Designing a minibinder against the phosphocarrier protein HPr

The site on HPr from Alphaproteobacteria poses a problem of mixed chemistry. On a largely helical surface, a small nonpolar patch lies among polar side chains and positively charged lysines and arginines, and any polar group that a binder covers gives up some of its contact with water.

Target sequence: MSENATGSATILDPTGLHARPAVKLARLAKTFDCSVEVAASPEGAWINAKSTNSLMKMKARNGAAIFIRARGAGADSAVCELVALISSNFGDD

Starting binder, a helical protein of 91 residues: MLKEIKKIFELFRNGELEKLIKAAKKFVKKYRKEIDFYRKNEVSSFLATGANAVYELVRLVEDGESESLIKDFLKDVSESFFKELKEYLNQ

This is the structural model for those sequences.
């Protein structure tokens, strides 16, 4: 069982990772006990996905890839759920 | 500007959401030029980050977002603000 996981998803929101998607992402990330981080490129810089302010500071735009990594118990599940949230445009259509 | 941002987030600590939203809208109107400059130039200073958080709050409200989502946003940004304010004042 791996305690490290990675994934990626594309930002579909026309305005990018603004307050609404940022707070929804952080809200879900906070439900996981493991460390959860995101980045605008596979090399980093990696930021805390549980911080709404940090997520907004990424300034990720519509169409940008968001890379996700998690460390700790439940990391695989955390990445899977976060990819699903981003890919579903944060529950919107 | 700093005192006004601090006062806005203190209203959240006091549970006064209605007063907070009113003050936030007034703040955005008063500082529209500064906020536009910060956003256009991607200024990330402590003050600019706080002002942007107030701006984004007003956008959530005007877009008709749920109270639950607005409160979660406020919780996160106000906690960040007061943590950074403490560091700012200690330098």
């Amino acid at each position: 069982m791996s305690e490290n996981a990675t994934g990626s998803a594309t930002i579909l929101d026309p305005t990018g990772l603004h307050a609404r998607p940022a707070v929804k992402l952080a809200r879900l990330a906070k439900t996981f006990d493991c460390s959860v981080e995101v980045a605008a490129s596979p090399e980093g810089a990696w930021i805390n996905a549980k911080s709404t302010n940090s997520l907004m500071k990424m300034k990720a735009r519509n169409g940008a890839a968001i890379f996700i990594r998690a460390r700790g118990a439940g990391a695989d599940s955390a990445v899977c759920e976060l990819v699903a949230l981003i890919s579903s445009n944060f529950g919107d259509d | 500007m700093l005192k006004e941002i601090k006062k806005i987030f203190e209203l959240f600590r006091n549970g006064e959401l209605e007063k907070l939203i009113k003050a936030a809208k007034k703040f955005v109107k008063k500082y529209r030029k500064e906020i536009d400059f910060y956003r256009k130039n991607e200024v990330s200073s402590f003050l600019a980050t706080g002002a942007n958080a107030v701006y984004e709050l007003v956008r959530l409200v005007e877009d008709g977002e749920s109270e639950s989502l607005i409160k979660d946003f406020l919780k996160d940004v106000s906690e960040s603000f007061f943590k950074e304010l403490k560091e700012y004042l200690n330098q």

All structures and effects on binding described here are computed, and none has been tested experimentally.

At the start, the binder meets the target mainly through helices 3 and 4 and nearby loops. Each variant is built on and compared with the best design so far, called the reference. Swaps always refer to binder residues.

1. Let's talk about G50→Y. It is predicted to help binding. The glycine in helix 3 has no lasting contact with the target, whereas the tyrosine lies against target N53 and hydrogen-bonds to it. Binder S80 also reaches that asparagine and binder E84 forms a salt bridge with target K57, although binder E56 leaves target M56. A ring with a hydroxyl probably suits this spot because it can cover the amide while giving it a polar partner. This variant becomes the reference.

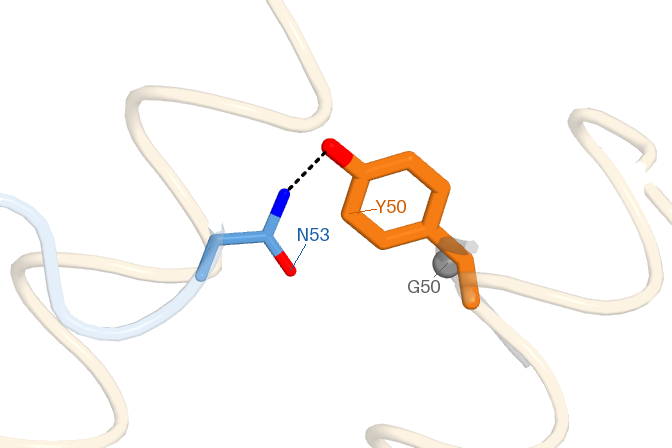
G50→Y beside target N53, with the old side chain in gray, the new one in orange and the target in blue. In every panel, a dashed line is a polar contact in that particular model; the text goes by what most predictions agree on, which may be fewer bonds.

2. The D72→N change seems to hurt predicted binding. In helix 4, the aspartate forms a salt bridge with target R27, while the asparagine only rests against it. The side chains are nearly the same size, so the missing negative charge is the likely cause. D72 stays.

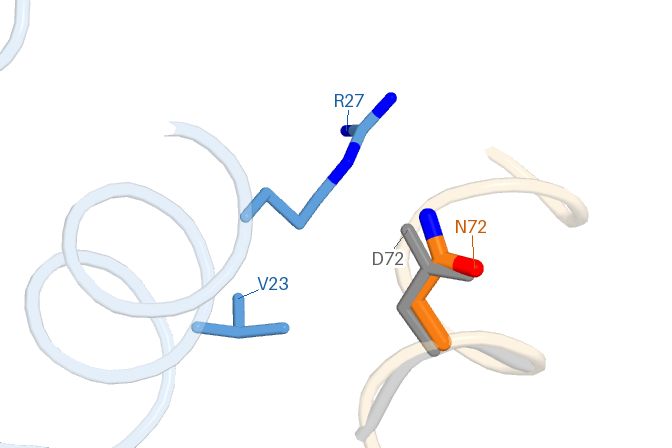
D72→N with target V23 and R27.

3. With F12→Y/E42→G/T49→F, the modeled affinity of the binder for the target rises. In helix 3, T49 only grazes target N53 and K57, while the phenylalanine sits against both and reaches target M56. In the loop, G42 keeps a backbone hydrogen bond with target K59 but gives up the glutamate's packing there and its salt bridge with target R61. Position 12, in helix 1, stays off the interface. Elsewhere, binder S68 gains a backbone hydrogen bond with target R27, and binder E56 and L60 lose contacts with target A19. Fuller packing at 49 may explain the gain, but no swap is isolated. All three carry forward.

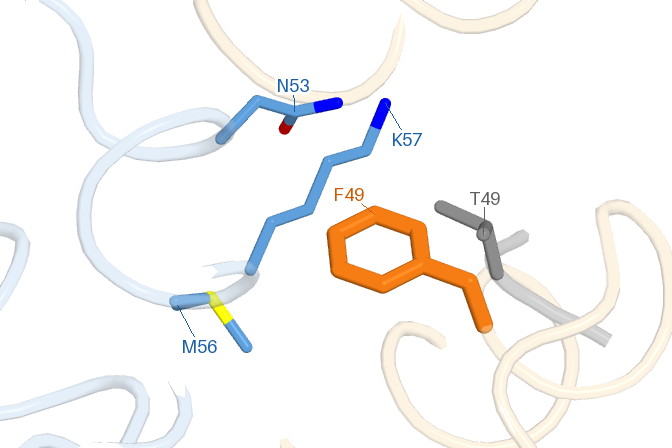
T49→F with target N53, M56 and K57.

4. Let's talk about L69→Y/D72→E. It is expected to hurt binding badly. In helix 4, the tyrosine touches target V23, K24 and R27, just as the leucine does. The glutamate keeps the salt bridge with target R27, adds one with K30 and touches V23, while binder S68 loses its backbone hydrogen bond to that arginine. These contacts hardly explain so large a drop, though the bigger side chains may fit poorly. The reference stands.

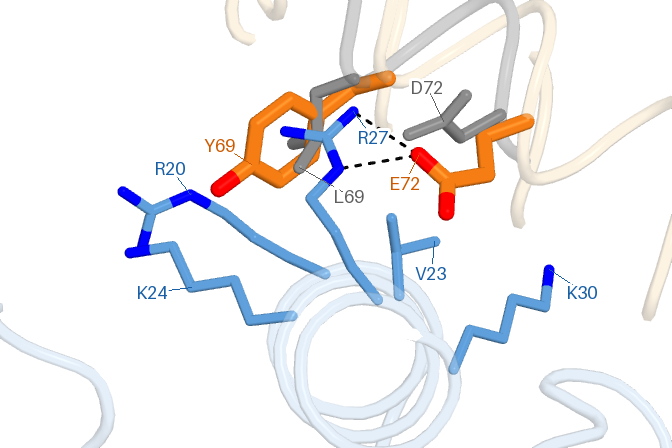
L69→Y/D72→E with target R20, V23, K24, R27 and K30.

5. The F49→M/Y50→R/F73→R change seems to hurt predicted binding severely. In the reference, F49 and Y50 meet target N53, and F73 in helix 4 covers target A19, V23, T52 and M56. The variant cannot be placed reliably on the target, so its contacts are unknown. Removing the rings and bringing arginines to a positive surface could both contribute. None of these swaps is kept.

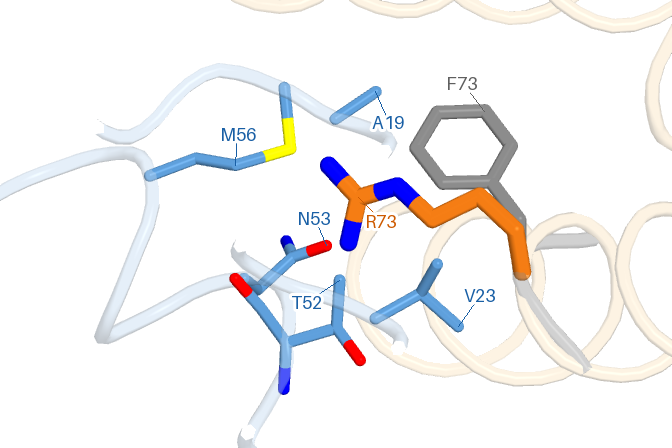
F73→R, laid onto the reference pose, with target A19, V23, T52, N53 and M56.

6. With F73→I, the computed affinity falls sharply. The isoleucine still touches target A19 and V23 but no longer reaches T52 or M56. Binder E65 also stops packing against target R20, while binder E56 gains a hydrogen bond to the backbone of target A19. Nonpolar character alone appears insufficient here, and the patch probably needs the reach of the ring. F73 stays.

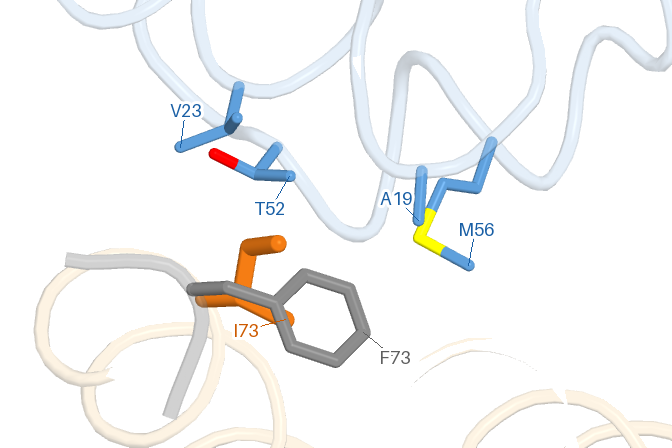
F73→I with target A19, V23, T52 and M56.

7. Let's talk about K40→E. It makes no appreciable difference to predicted binding. Neither side chain at this helix 2 position holds a contact with the target, which may be why reversing the charge matters so little. The reference keeps K40.

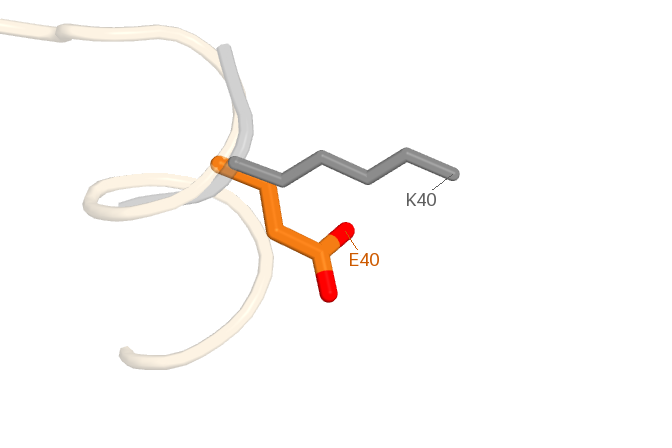
K40→E, with no target residue near enough to draw.

8. The K7→E/F49→H change seems to help modeled binding. The histidine gives up the phenylalanine's contact with target M56, stays against N53 and K57, and adds a hydrogen bond to N53. Binder Y50, E56 and L60 regain packing against target N53, M56 and A19, respectively. Binder G42 loses its backbone hydrogen bond with target K59, and binder F73 leaves target T52. Position 7 in helix 1 stays out of contact, so the polar ring at 49 is the likelier contributor, though it is not tested alone. Both swaps enter the reference.

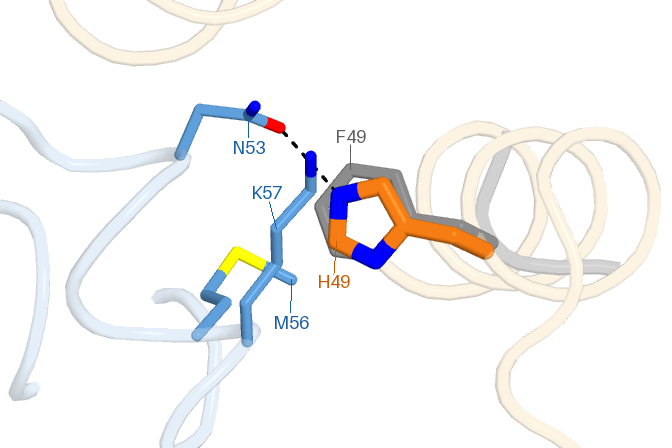
F49→H with target N53, M56 and K57.

9. With G42→D/L60→Y/E84→Y, the predicted affinity falls steeply. D42 makes a backbone hydrogen bond with target K59. In helix 3, Y60 keeps the leucine's packing against target A19 and R20, and hydrogen-bonds to their backbone and to target H18. In helix 4, however, Y84 merely brushes target N53, losing the glutamate's hydrogen bond to it and its salt bridge with target K57. Binder Y50, E56 and D76 lose contacts too. The losses apparently outweigh the new hydrogen bonds, and the variant is dropped.

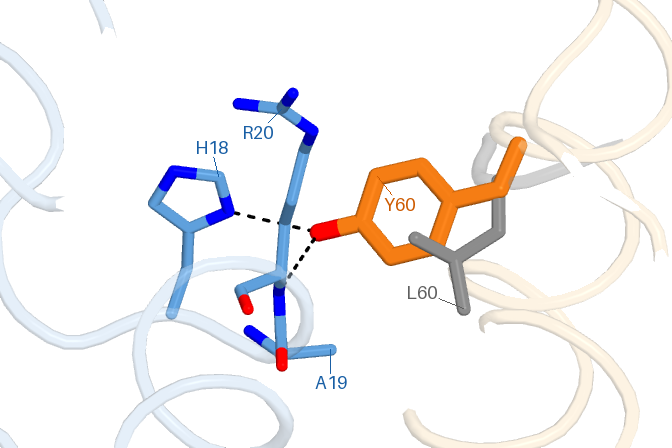
L60→Y with target H18, A19 and R20.

10. Let's talk about F46→L/L69→I/K75→D. It leaves computed binding about the same. The isoleucine keeps the leucine's contact with target V23 but lets go of K24, and binder G42 regains its backbone hydrogen bond with target K59. Positions 46 in helix 3 and 75 in helix 4 stay out of contact. Position 69 seems to tolerate another aliphatic residue of the same size. The reference is unchanged.

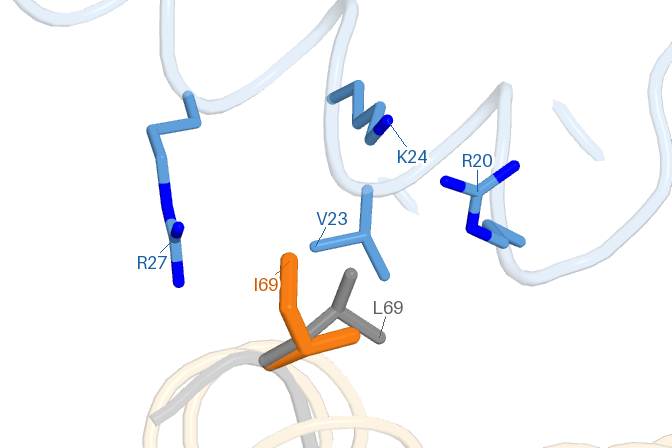
L69→I with target R20, V23, K24 and R27.

11. The R59→K change seems to do next to nothing to predicted binding. It preserves the positive charge at a helix 3 position where neither residue engages the target. R59 stays.

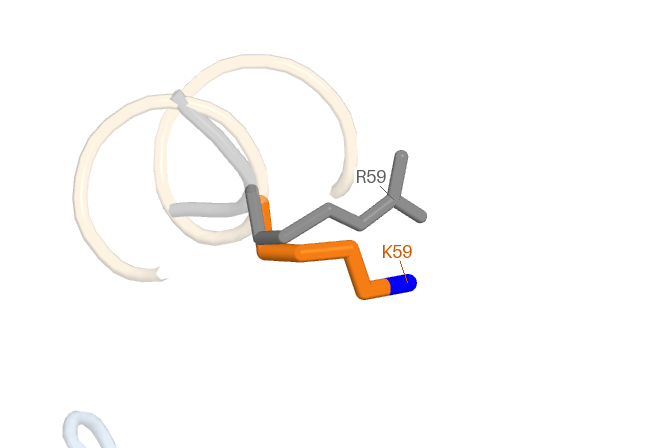
R59→K, with no target residue close enough to show.

12. With H49→Y/D76→L, the expected affinity falls greatly. In the reference, H49 hydrogen-bonds to target N53, while D76 in helix 4 pairs with target K30, lies against target T52 and hydrogen-bonds to its backbone. No dependable bound arrangement emerges for the variant. Leucine cannot make the aspartate's polar interactions, and tyrosine may be too large at 49, but their effects cannot be separated. Neither is kept.

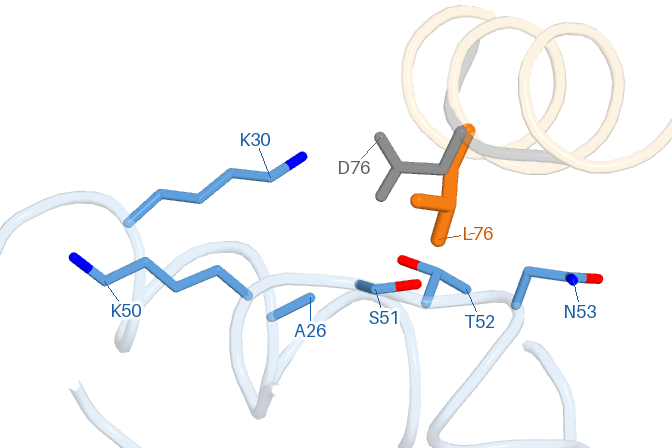
D76→L, laid onto the reference pose, with target A26, K30, K50, S51, T52 and N53.

13. Let's talk about H49→F/L89→E. It is predicted to hurt binding a great deal. The phenylalanine regains target M56 but loses the hydrogen bond to N53. Binder Y50, E56 and L60 lose the packing they recover in variant 8, although binder S80 gains a hydrogen bond to target N53. This reversal supports histidine at 49. Still, position 89 in helix 4, which contacts the target in neither form, could matter through the binder's fold. The reference stands.

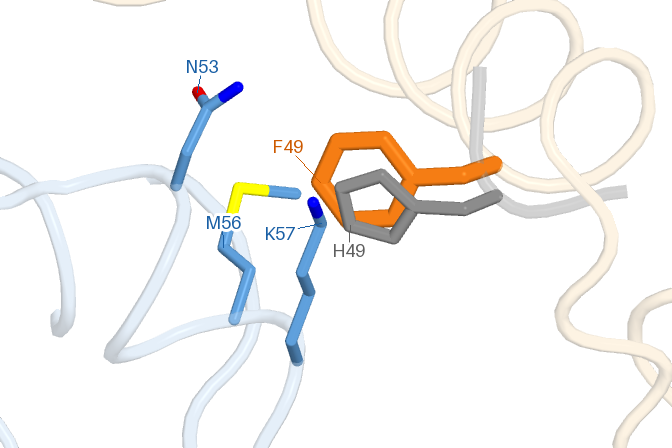
H49→F with target N53, M56 and K57.

14. The V43→I/S68→Y change seems to hurt modeled binding. Either residue at loop position 43 only skims target K59. In helix 4, the serine's hydrogen bond to target R27 gives way to packing by the tyrosine. Binder D72 gains contact with target V23 and a salt bridge with target K30, apparently without making up the difference. The arginine may be better served by a small polar neighbor. Both swaps are dropped.

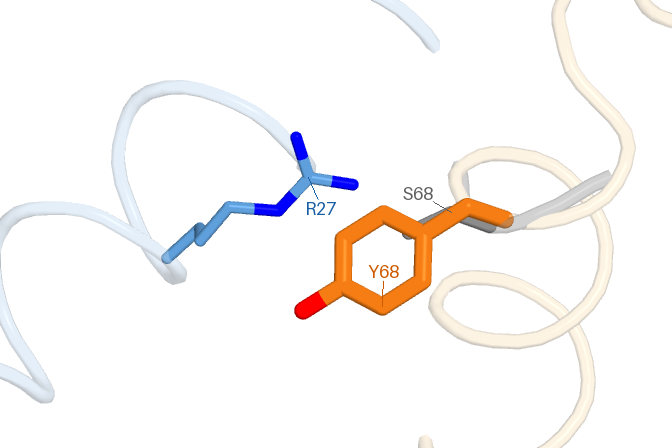
S68→Y with target R27.

15. With L20→M, the predicted affinity stays roughly where it was. Neither nonpolar residue at this helix 2 position has a lasting target contact. Binder Y50 loses its packing against target N53, at little apparent cost. L20 stays.

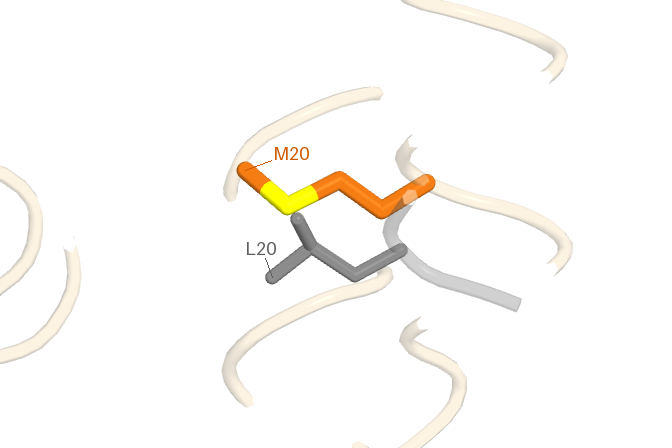
L20→M, with no target residue near enough to draw.

16. Let's talk about K40→E on the current reference. Again it leaves computed binding essentially unchanged. This helix 2 position remains off the interface with either charge, and the swap is not kept.

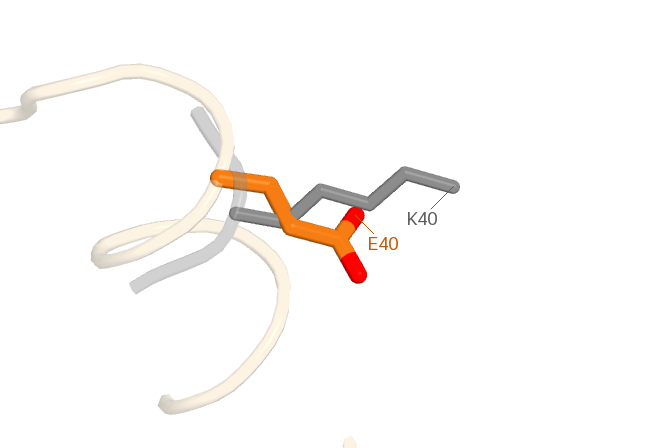
K40→E, with no target residue close enough to show.

The best design is variant 8, which is predicted to bind far better than the start and differs from it by K7→E/F12→Y/E42→G/T49→H/G50→Y.

Final sequence: MLKEIKEIFELYRNGELEKLIKAAKKFVKKYRKEIDFYRKNGVSSFLAHYANAVYELVRLVEDGESESLIKDFLKDVSESFFKELKEYLNQ

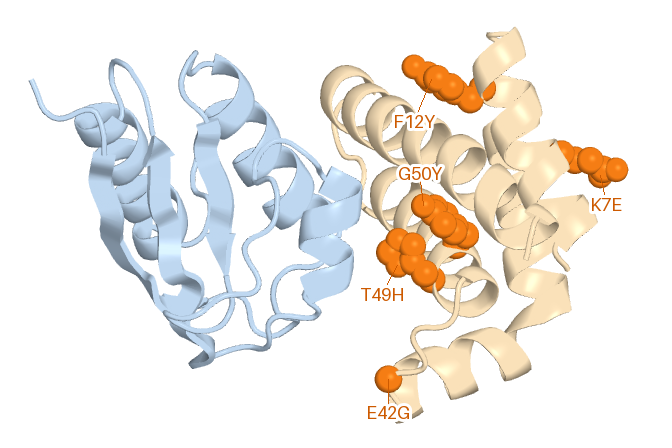
The final complex, with the target in pale blue, the binder in pale orange and the side chains that differ from the start as orange spheres.

The predictions favor a binder that covers the nonpolar patch and gives the surrounding polar groups partners. Binder F73 supplies a broad ring over target A19, V23 and M56, flanked by aliphatic residues at binder 60 and 69 and by binder E56. Around target N53, the favored residues are rings that can hydrogen-bond: tyrosine at binder 50 and, on less direct evidence, histidine at 49. The acidic binder residues E65, D72, D76 and E84 meet target R20, R27, K30 and K57, respectively, and the small hydroxyl of binder S68 also serves R27.

The predictions argue against neutralizing binder D72 or trading the ring of F73 for a shorter branched chain. Variants with tyrosine at binder 49, 60, 68, 69 or 84, leucine at 76, or arginines at 50 and 73 also fare poorly, although each of those swaps comes with others. Added contacts do not by themselves improve predicted binding, so the safer course is to preserve the existing salt bridges and hydrogen bonds along helices 3 and 4.